# Side-chain swaps in a nanobody against an EfeO-type cupredoxin-like protein

The target is an EfeO-type cupredoxin-like domain-containing protein from an Actinomycetes bacterium.

Target sequence: MQHLPWRAAALITALAASSMTLVACGDDSSTGSPASTGVTQVITISYTGGKIEGGGRKQVAKGSTVTLQVTSDIVDEVHLHGYDKAVNTVANQPVQIVFKADASGVFEVELEKKGLKLVDIEVK

Starting nanobody, numbered sequentially rather than by an antibody scheme: EVQLVESGGGLVQTGDSLRLSCAASGSDSIIKRMAWFRQAPGKQRELVARVKLNGRTRYADFAKVRFTISRDTAKQTVYLQMSSLRPEDTAVYYCAVDVNGRTYWGQGTQVTVSS

Computed backbone of the complex, before any changes:
């Protein structure tokens, strides 16, 4: 039940003898992100020039929805162990794995063809 | 704790065949993936082949014709049959298995292919 009220904001400028500007209603700006309907956690990893940024061990809450975003300068496959989700990389384009973290534990994320661990995700 | 015992490496000549074995023990949990990787001198480690619990396989391009991966789920053992070996196949070959969301690695077995 996420209803944003309309916000009226308008500026009408009249350049004449007397510019009494009517304040008109404006559209509600919906630039605010539509809410995720639960706890959403984002893990961002890059693999560029042989180096991993954003790696290590990341904790997420059990039951949360997790977005794993990976940007790689090579073509490989990102594999989230345990949840067994995978996505192919496209060079220098972000790719995502979205999962619900229902199982507790520590789960590796790897580039499968390289056999390279990117990050550990701890679900607790 | 998962323990991996690799065997079957050695020195062979170009054109020879060699079969690598890796037995996994020490876990009651299901092994979802069993794999072989290799690392040649001065190179990064790379996948040779992997096999999933459902029997699906993936091979590196260099391995597709000459190598065959198989697993024996009852013995928790993965095999790599290597045929028509070439000097560029010289590397340390590592067994890797996925258990409980983690990858476990063997210590590696050396394969050396002389001309």
């Amino acid at each position: 039940m996420q209803h944003l009220p309309w916000r009226a904001a308008a500026l009408i400028t009249a350049l004449a003898a007397s510019s009494m500007t009517l304040v008109a209603c404006g559209d509600d700006s919906s630039t605010g992100s539509p809410a995720s309907t639960g706890v959403t956690q984002v893990i961002t990893i890059s693999y560029t020039g042989g180096k991993i940024e954003g790696g290590g061990r990341k904790q997420v809450a059990k039951g949360s929805t997790v977005t794993l975003q990976v940007t790689s300068d090579i073509v490989d496959e990102v594999h989230l162990h345990g949840y067994d989700k995978a996505v192919n990389t496209v060079a220098n384009q972000p790719v995502q794995i979205v999962f619900k973290a229902d199982a507790s534990g520590v789960f590796e994320v790897e580039l499968e063809k390289k056999g390279l661990k990117l990050v550990d995700i701890e679900v607790k | 704790e998962v323990q991996l015992v690799e065997s079957g490496g050695g020195l062979v000549q170009t054109g020879d065949s060699l079969r690598l074995s890796c037995a996994a023990s020490g876990s009651d949990s299901i092994i979802k993936r069993m794999a072989w990787f290799r690392q040649a001198p001065g190179k990064q480690r790379e996948l040779v082949a992997r096999v999933k619990l459902n029997g699906r396989t993936r091979y590196a391009d260099f391995a597709k014709v000459r190598f065959t991966i198989s697993r024996d789920t009852a013995k928790q053992t993965v095999y790599l049959q290597m045929s028509s070996l070439r000097p560029e196949d010289t590397a340390v070959y590592y067994c890797a298995v996925d258990v409980n969301g983690r990858t476990y690695w063997g210590q590696g077995t050396q394969v050396t292919v002389s001309s």

All structures and effects reported here come from computed predictions of the interface, not from measurements.

## CDR3 and CDR2 against the target's glutamates

Design 1 swaps Gly101 to Asp and Thr103 to Asn in the binder's CDR3, for a large predicted loss. In the starting complex, Gly101 pairs backbone to backbone with target Glu108, a strand residue that Thr103 also hydrogen-bonds. The variant has no reliable placement. A new carboxylate near Glu108 may be repelled, but either swap could be responsible.

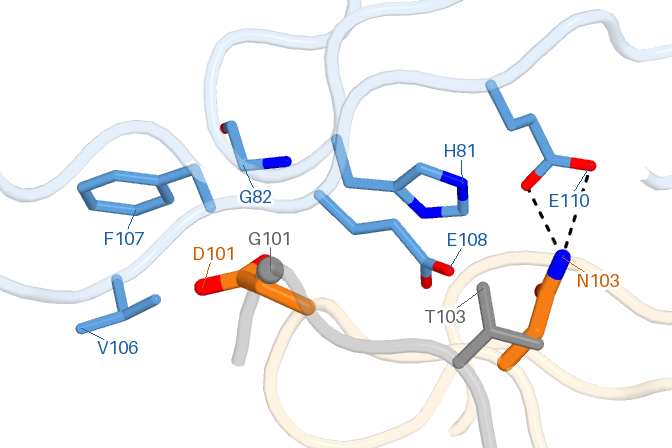
Gly101 to Asp and Thr103 to Asn near target Phe107 and Glu108, with old side chains gray, new ones orange and target residues blue. Each close-up shows one of several predicted models, with close polar atoms joined by dashes; only those that persist from model to model count as bonds in the text.

Design 2 changes Arg50 to Lys and Arg58 to Lys in CDR2. The predicted loss is large. Both arginines form salt bridges with target Glu112, and Arg58 also reaches target Glu77, whereas the lysine version cannot be placed with confidence. Charge is conserved, so arginine's reach or its broad hydrogen-bonding head probably matters at one or both sites. The starting nanobody remains the parent sequence.

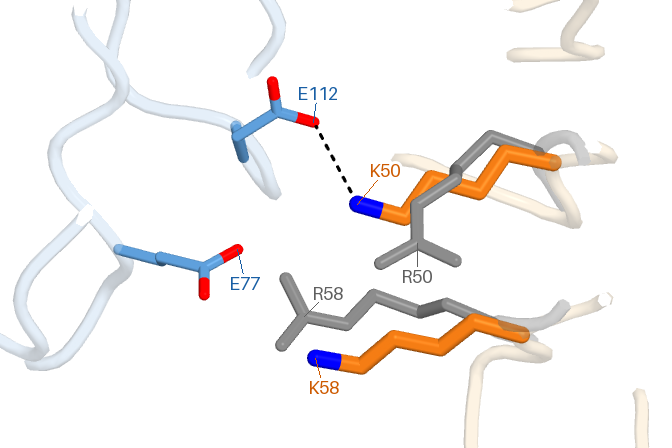
Arg50 to Lys and Arg58 to Lys beside target Glu77 and Glu112.

## Around target His81 and Phe107

Design 3, with Asp98 to Gln and Gly101 to Thr in CDR3, gives a predicted gain. Like the aspartate, Gln98 hydrogen-bonds to target His81 and rests against it, but it puts no negative charge near target Glu110. Thr101 keeps the backbone pairing with target Glu108, adds a hydrogen bond to the backbone of target Val106 and packs against target Phe107. Less repulsion and more contact could both help. This becomes the parent sequence.

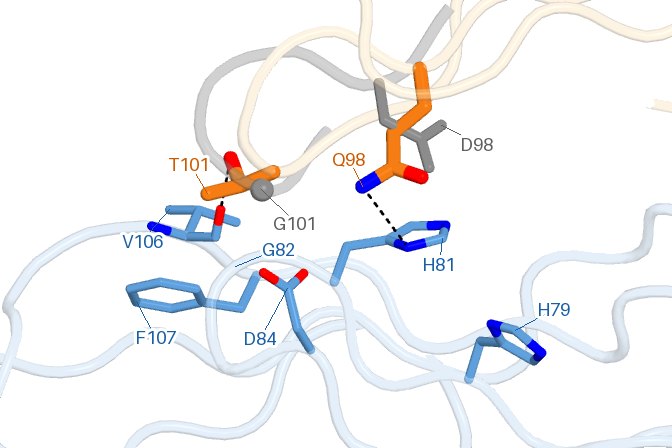
Asp98 to Gln and Gly101 to Thr with target His81, Val106 and Phe107.

Design 4 swaps Lys32 to Arg in CDR1 and Gln98 to Leu in CDR3, and a further predicted gain follows. The salt bridge from Lys32 to target Asp84 disappears, and Arg32 finds no lasting partner. Leu98 gives up the hydrogen bond to target His81 but still lies against it. Nonpolar packing on the ring may outweigh the lost polar contacts, though neither swap is tested alone. Both carry forward into the parent sequence.

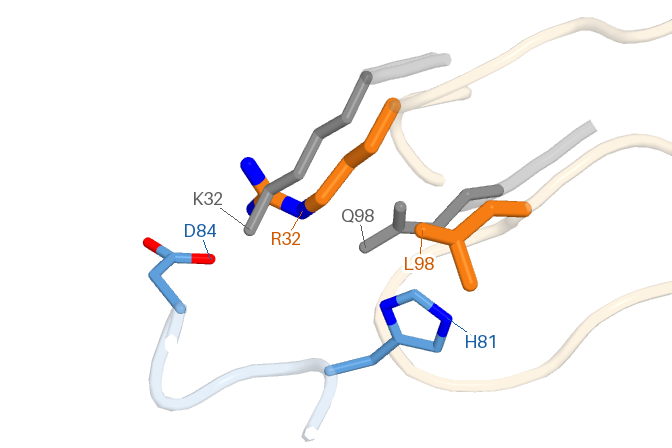
Lys32 to Arg and Gln98 to Leu with target His81 and Asp84.

Design 5 takes Thr101 to Phe and Thr103 to Ser in CDR3, leaving the prediction essentially unchanged. Phe101 loses the hydrogen bond to target Val106 but covers target His81, Gly82 and Phe107. Both new residues preserve the bonds to target Glu108. Elsewhere, binder Phe37, Gln44 and Arg102 gain contacts with target Lys114, Tyr47 and Val106, respectively. The added contacts bring no net advantage, and the parent sequence stays.

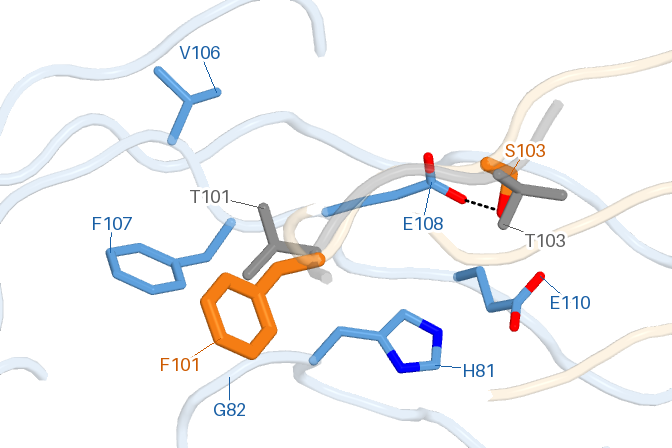
Thr101 to Phe and Thr103 to Ser near target His81, Phe107 and Glu108.

## The arginines facing target Glu112

Design 6 combines Arg50 to Met in CDR2 with Thr101 to Asp in CDR3 and shows a large predicted loss. No dependable pose emerges. Methionine cannot replace the salt bridge to target Glu112, and aspartate would bring negative charge to where Thr101 pairs with target Glu108. Both changes plausibly suit this acidic surface poorly.

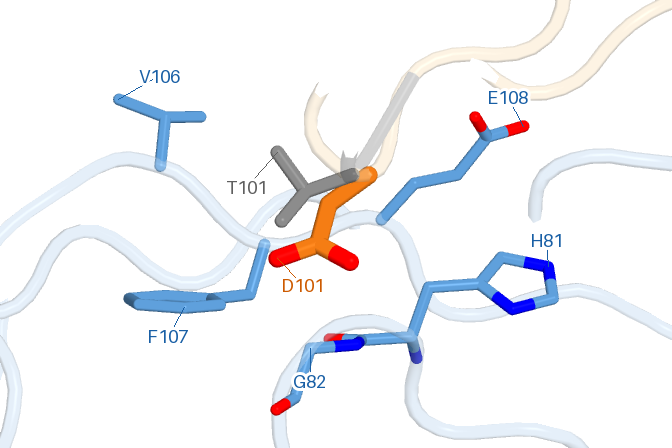
Thr101 to Asp, laid onto the parent's pose, near target Val106, Phe107 and Glu108.

In design 7, Arg33 to Tyr in CDR1 and Leu98 to Gln in CDR3 produce a large predicted loss. The parent's Arg33 bridges target Glu110 and Glu112 while Leu98 rests on target His81, but the variant's placement is uncertain. Since design 3 accommodates Gln98, removal of the arginine is the likelier cause.

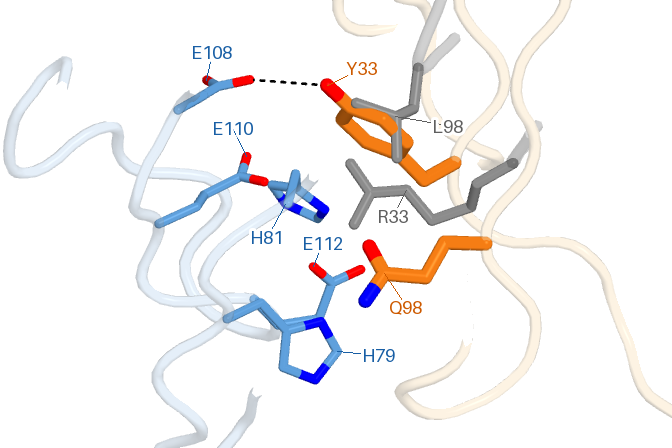
Arg33 to Tyr and Leu98 to Gln with target His81, Glu110 and Glu112.

Design 8 swaps Arg33 to Lys in CDR1 and Arg58 to His in CDR2, again with a large predicted loss. Lys33 holds target Glu112 but lets go of Glu110. The shorter, mostly neutral His58 keeps neither of the bridges to target Glu77 and Glu112. New salt bridges from binder Arg32 to target Asp84 and from binder Arg50 to target Glu77 apparently do not compensate.

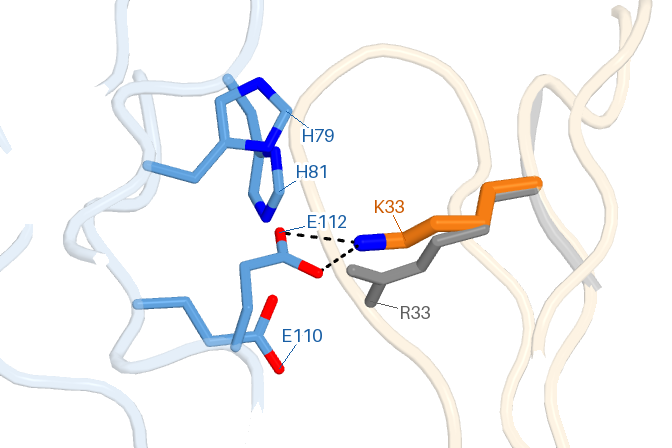
Arg33 to Lys near target Glu110 and Glu112, with the old binder laid onto the new pose.

## CDR3 along the target strand

Design 9 changes Thr101 to His and Thr103 to Tyr, and the result is a large predicted loss. The threonines lie along target Val106, Phe107 and Glu108, while their replacements yield no trustworthy complex. Design 5 shows that a ring can fit at position 101, so crowding at 103 is a reasonable guess, although His101 may also contribute.

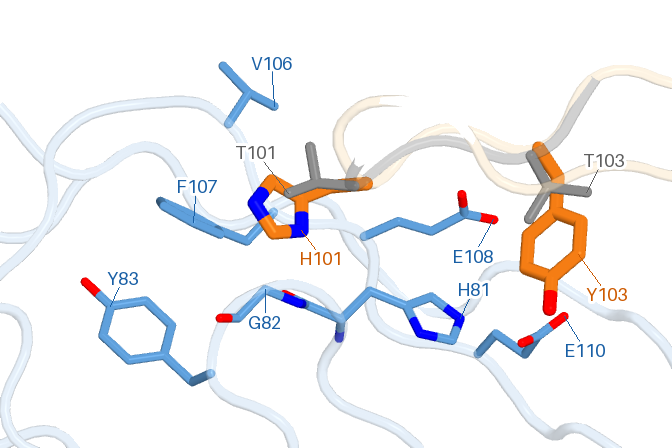
Thr101 to His and Thr103 to Tyr, laid onto the parent's pose, beside target Phe107 and Glu108.

Design 10 pairs Leu98 to Ser with Thr101 to Arg, at a large predicted loss. The small Ser98 only grazes target His81. Arg101 retains contact with target Phe107 and Glu108 but hydrogen-bonds to the backbone of target Ser104 instead of Val106. The binder shifts and its Thr103 loses a hydrogen bond to Glu108, suggesting that the loop sits less well as a whole.

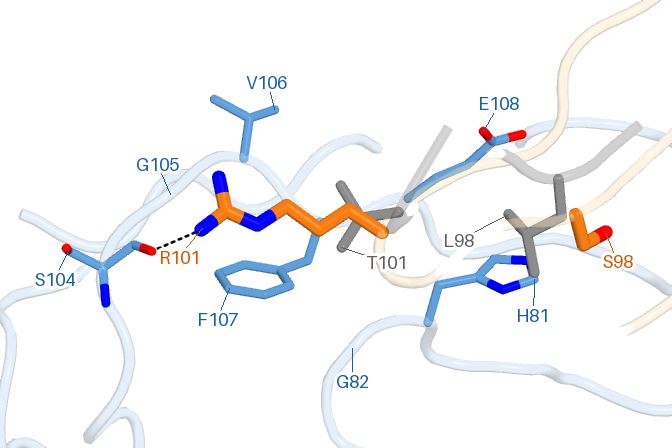
Leu98 to Ser and Thr101 to Arg with target His81, Ser104, Phe107 and Glu108.

## The acidic patch and neighboring His81

Design 11 carries Arg33 to Ser in CDR1 and Leu98 to Thr in CDR3. A large predicted loss results, with no well-defined pose. Serine lacks the length and charge to bridge target Glu110 and Glu112, and threonine offers target His81 less nonpolar surface than leucine. Both contacts may suffer.

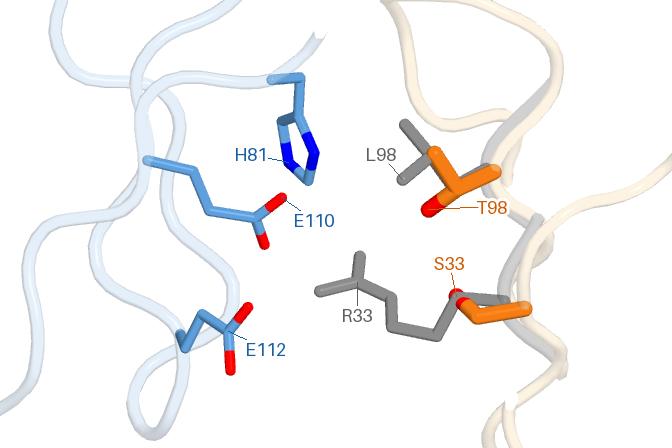
Arg33 to Ser and Leu98 to Thr near target His81, Glu110 and Glu112.

Design 12, Arg50 to Gly in CDR2 with Thr103 to Lys in CDR3, also gives a large predicted loss. The complex is too uncertain to read contacts from. Glycine removes the side chain that bridges to target Glu112, and lysine, despite its complementary charge, may be too long to reproduce threonine's hydrogen bonding with target Glu108.

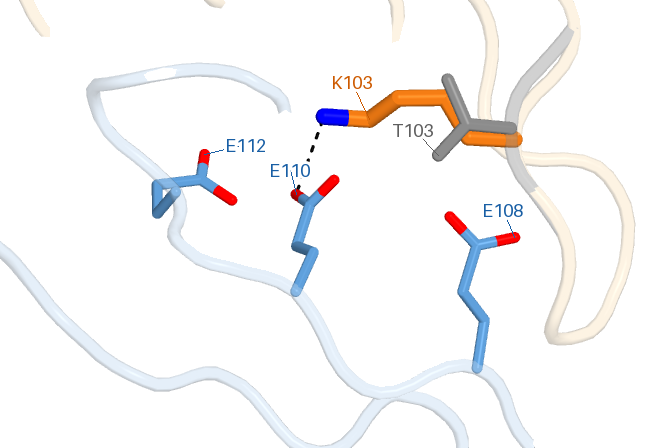
Thr103 to Lys beside target Glu108, Glu110 and Glu112.

Swapping Arg58 to Gln in CDR2 and Leu98 to Thr in CDR3 brings a large predicted loss in design 13. Gln58 merely brushes target Lys113, where arginine bridges target Glu77 and Glu112, and Thr98 hardly reaches target His81. Binder Arg50 gains a hydrogen bond to the Glu112 backbone, seemingly too little to offset these changes.

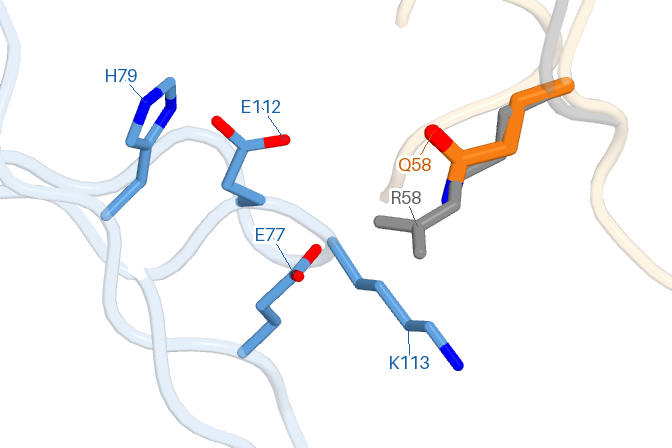
Arg58 to Gln with target Glu77, Glu112 and Lys113.

Design 14 swaps Lys52 to Leu in CDR2 and Leu98 to Asp in CDR3, and the predicted loss is large. Position 52 has no persistent target contact with either side chain. Asp98 still lies against target His81, but binder Thr103 loses a hydrogen bond to target Glu108. Returning a carboxylate to this acidic neighborhood is a likely cause, though an indirect effect of Leu52 remains possible.

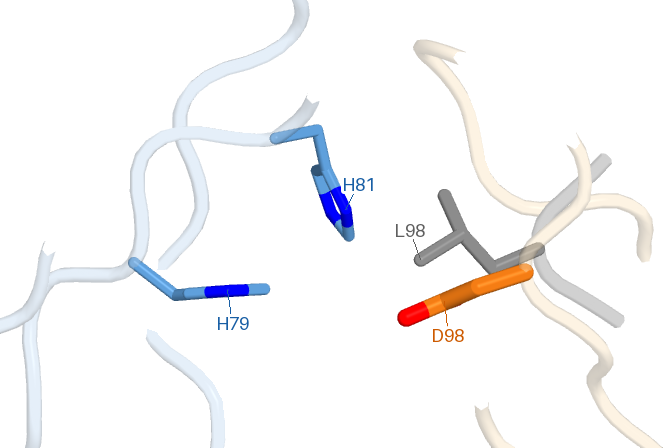
Leu98 to Asp beside target His79 and His81.

With Arg50 to Phe in CDR2 and Leu98 to Asn in CDR3, design 15 shows a large predicted loss. It finds no convincing placement. Phenylalanine cannot form the salt bridge to target Glu112, and the polar asparagine may cover target His81 less well than leucine.

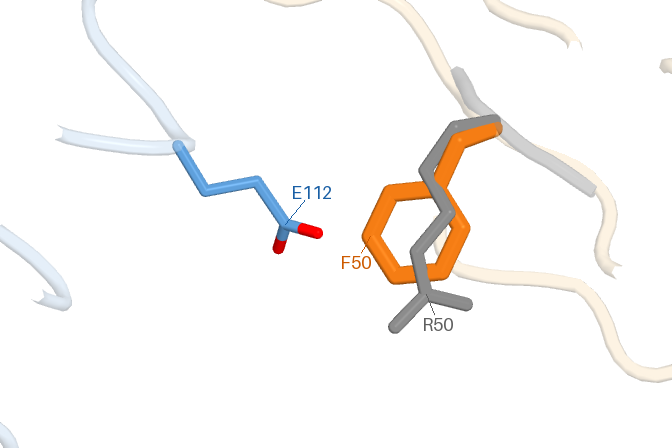
Arg50 to Phe, laid onto the parent's pose, next to target Glu112.

Design 16 changes Arg33 to Lys in CDR1 and Leu98 to Thr in CDR3, for a large predicted loss. Yet Lys33 keeps the bridges to target Glu110 and Glu112, and Thr98 still packs against target His81. Only a hydrogen bond from binder Thr103 to target Glu108 disappears, so the contacts do not fully explain the size of the effect.

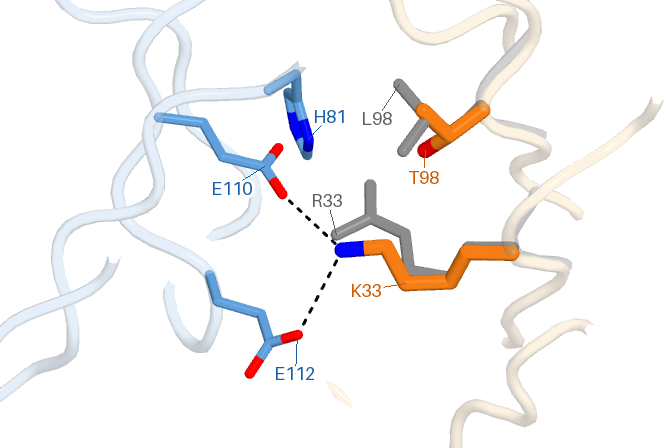
Arg33 to Lys and Leu98 to Thr with target His81, Glu110 and Glu112.

## The whole interface

Design 4 is the best overall, carrying Lys32 to Arg, Asp98 to Leu and Gly101 to Thr. It is a large predicted gain over the starting nanobody, and its interface is modelled with moderate confidence.

Final sequence: EVQLVESGGGLVQTGDSLRLSCAASGSDSIIRRMAWFRQAPGKQRELVARVKLNGRTRYADFAKVRFTISRDTAKQTVYLQMSSLRPEDTAVYYCAVLVNTRTYWGQGTQVTVSS

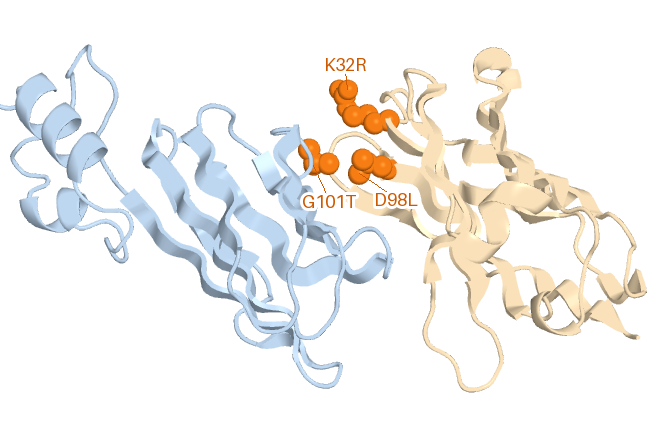
The final complex, with the target pale blue, the binder pale orange and side chains that differ from the start as orange spheres.

The predictions favor arginines at binder positions 33, 50 and 58, facing the acidic patch of target Glu77, Glu110 and Glu112. Every design that replaces one, even with lysine, fares much worse, although swaps always come in pairs and individual contributions are inferred. The binder's framework adds contacts that no swap tests: Phe37, Arg45 and Trp105 meet target Gly115, Gln44 meets target Lys114, and Leu47 meets target Lys113.

In CDR3, the favored arrangement puts an uncharged side chain, preferably leucine, at position 98 against target His81. Position 101 pairs its backbone with target Glu108 and packs against target Phe107, while a small hydroxyl side chain at 103 hydrogen-bonds to Glu108. Threonine suits both sites, and Phe101 with Ser103 does about as well.

The predictions argue against trading away the three arginines, placing aspartate at 98 or 101, shrinking 98 to a small polar residue, or enlarging 103.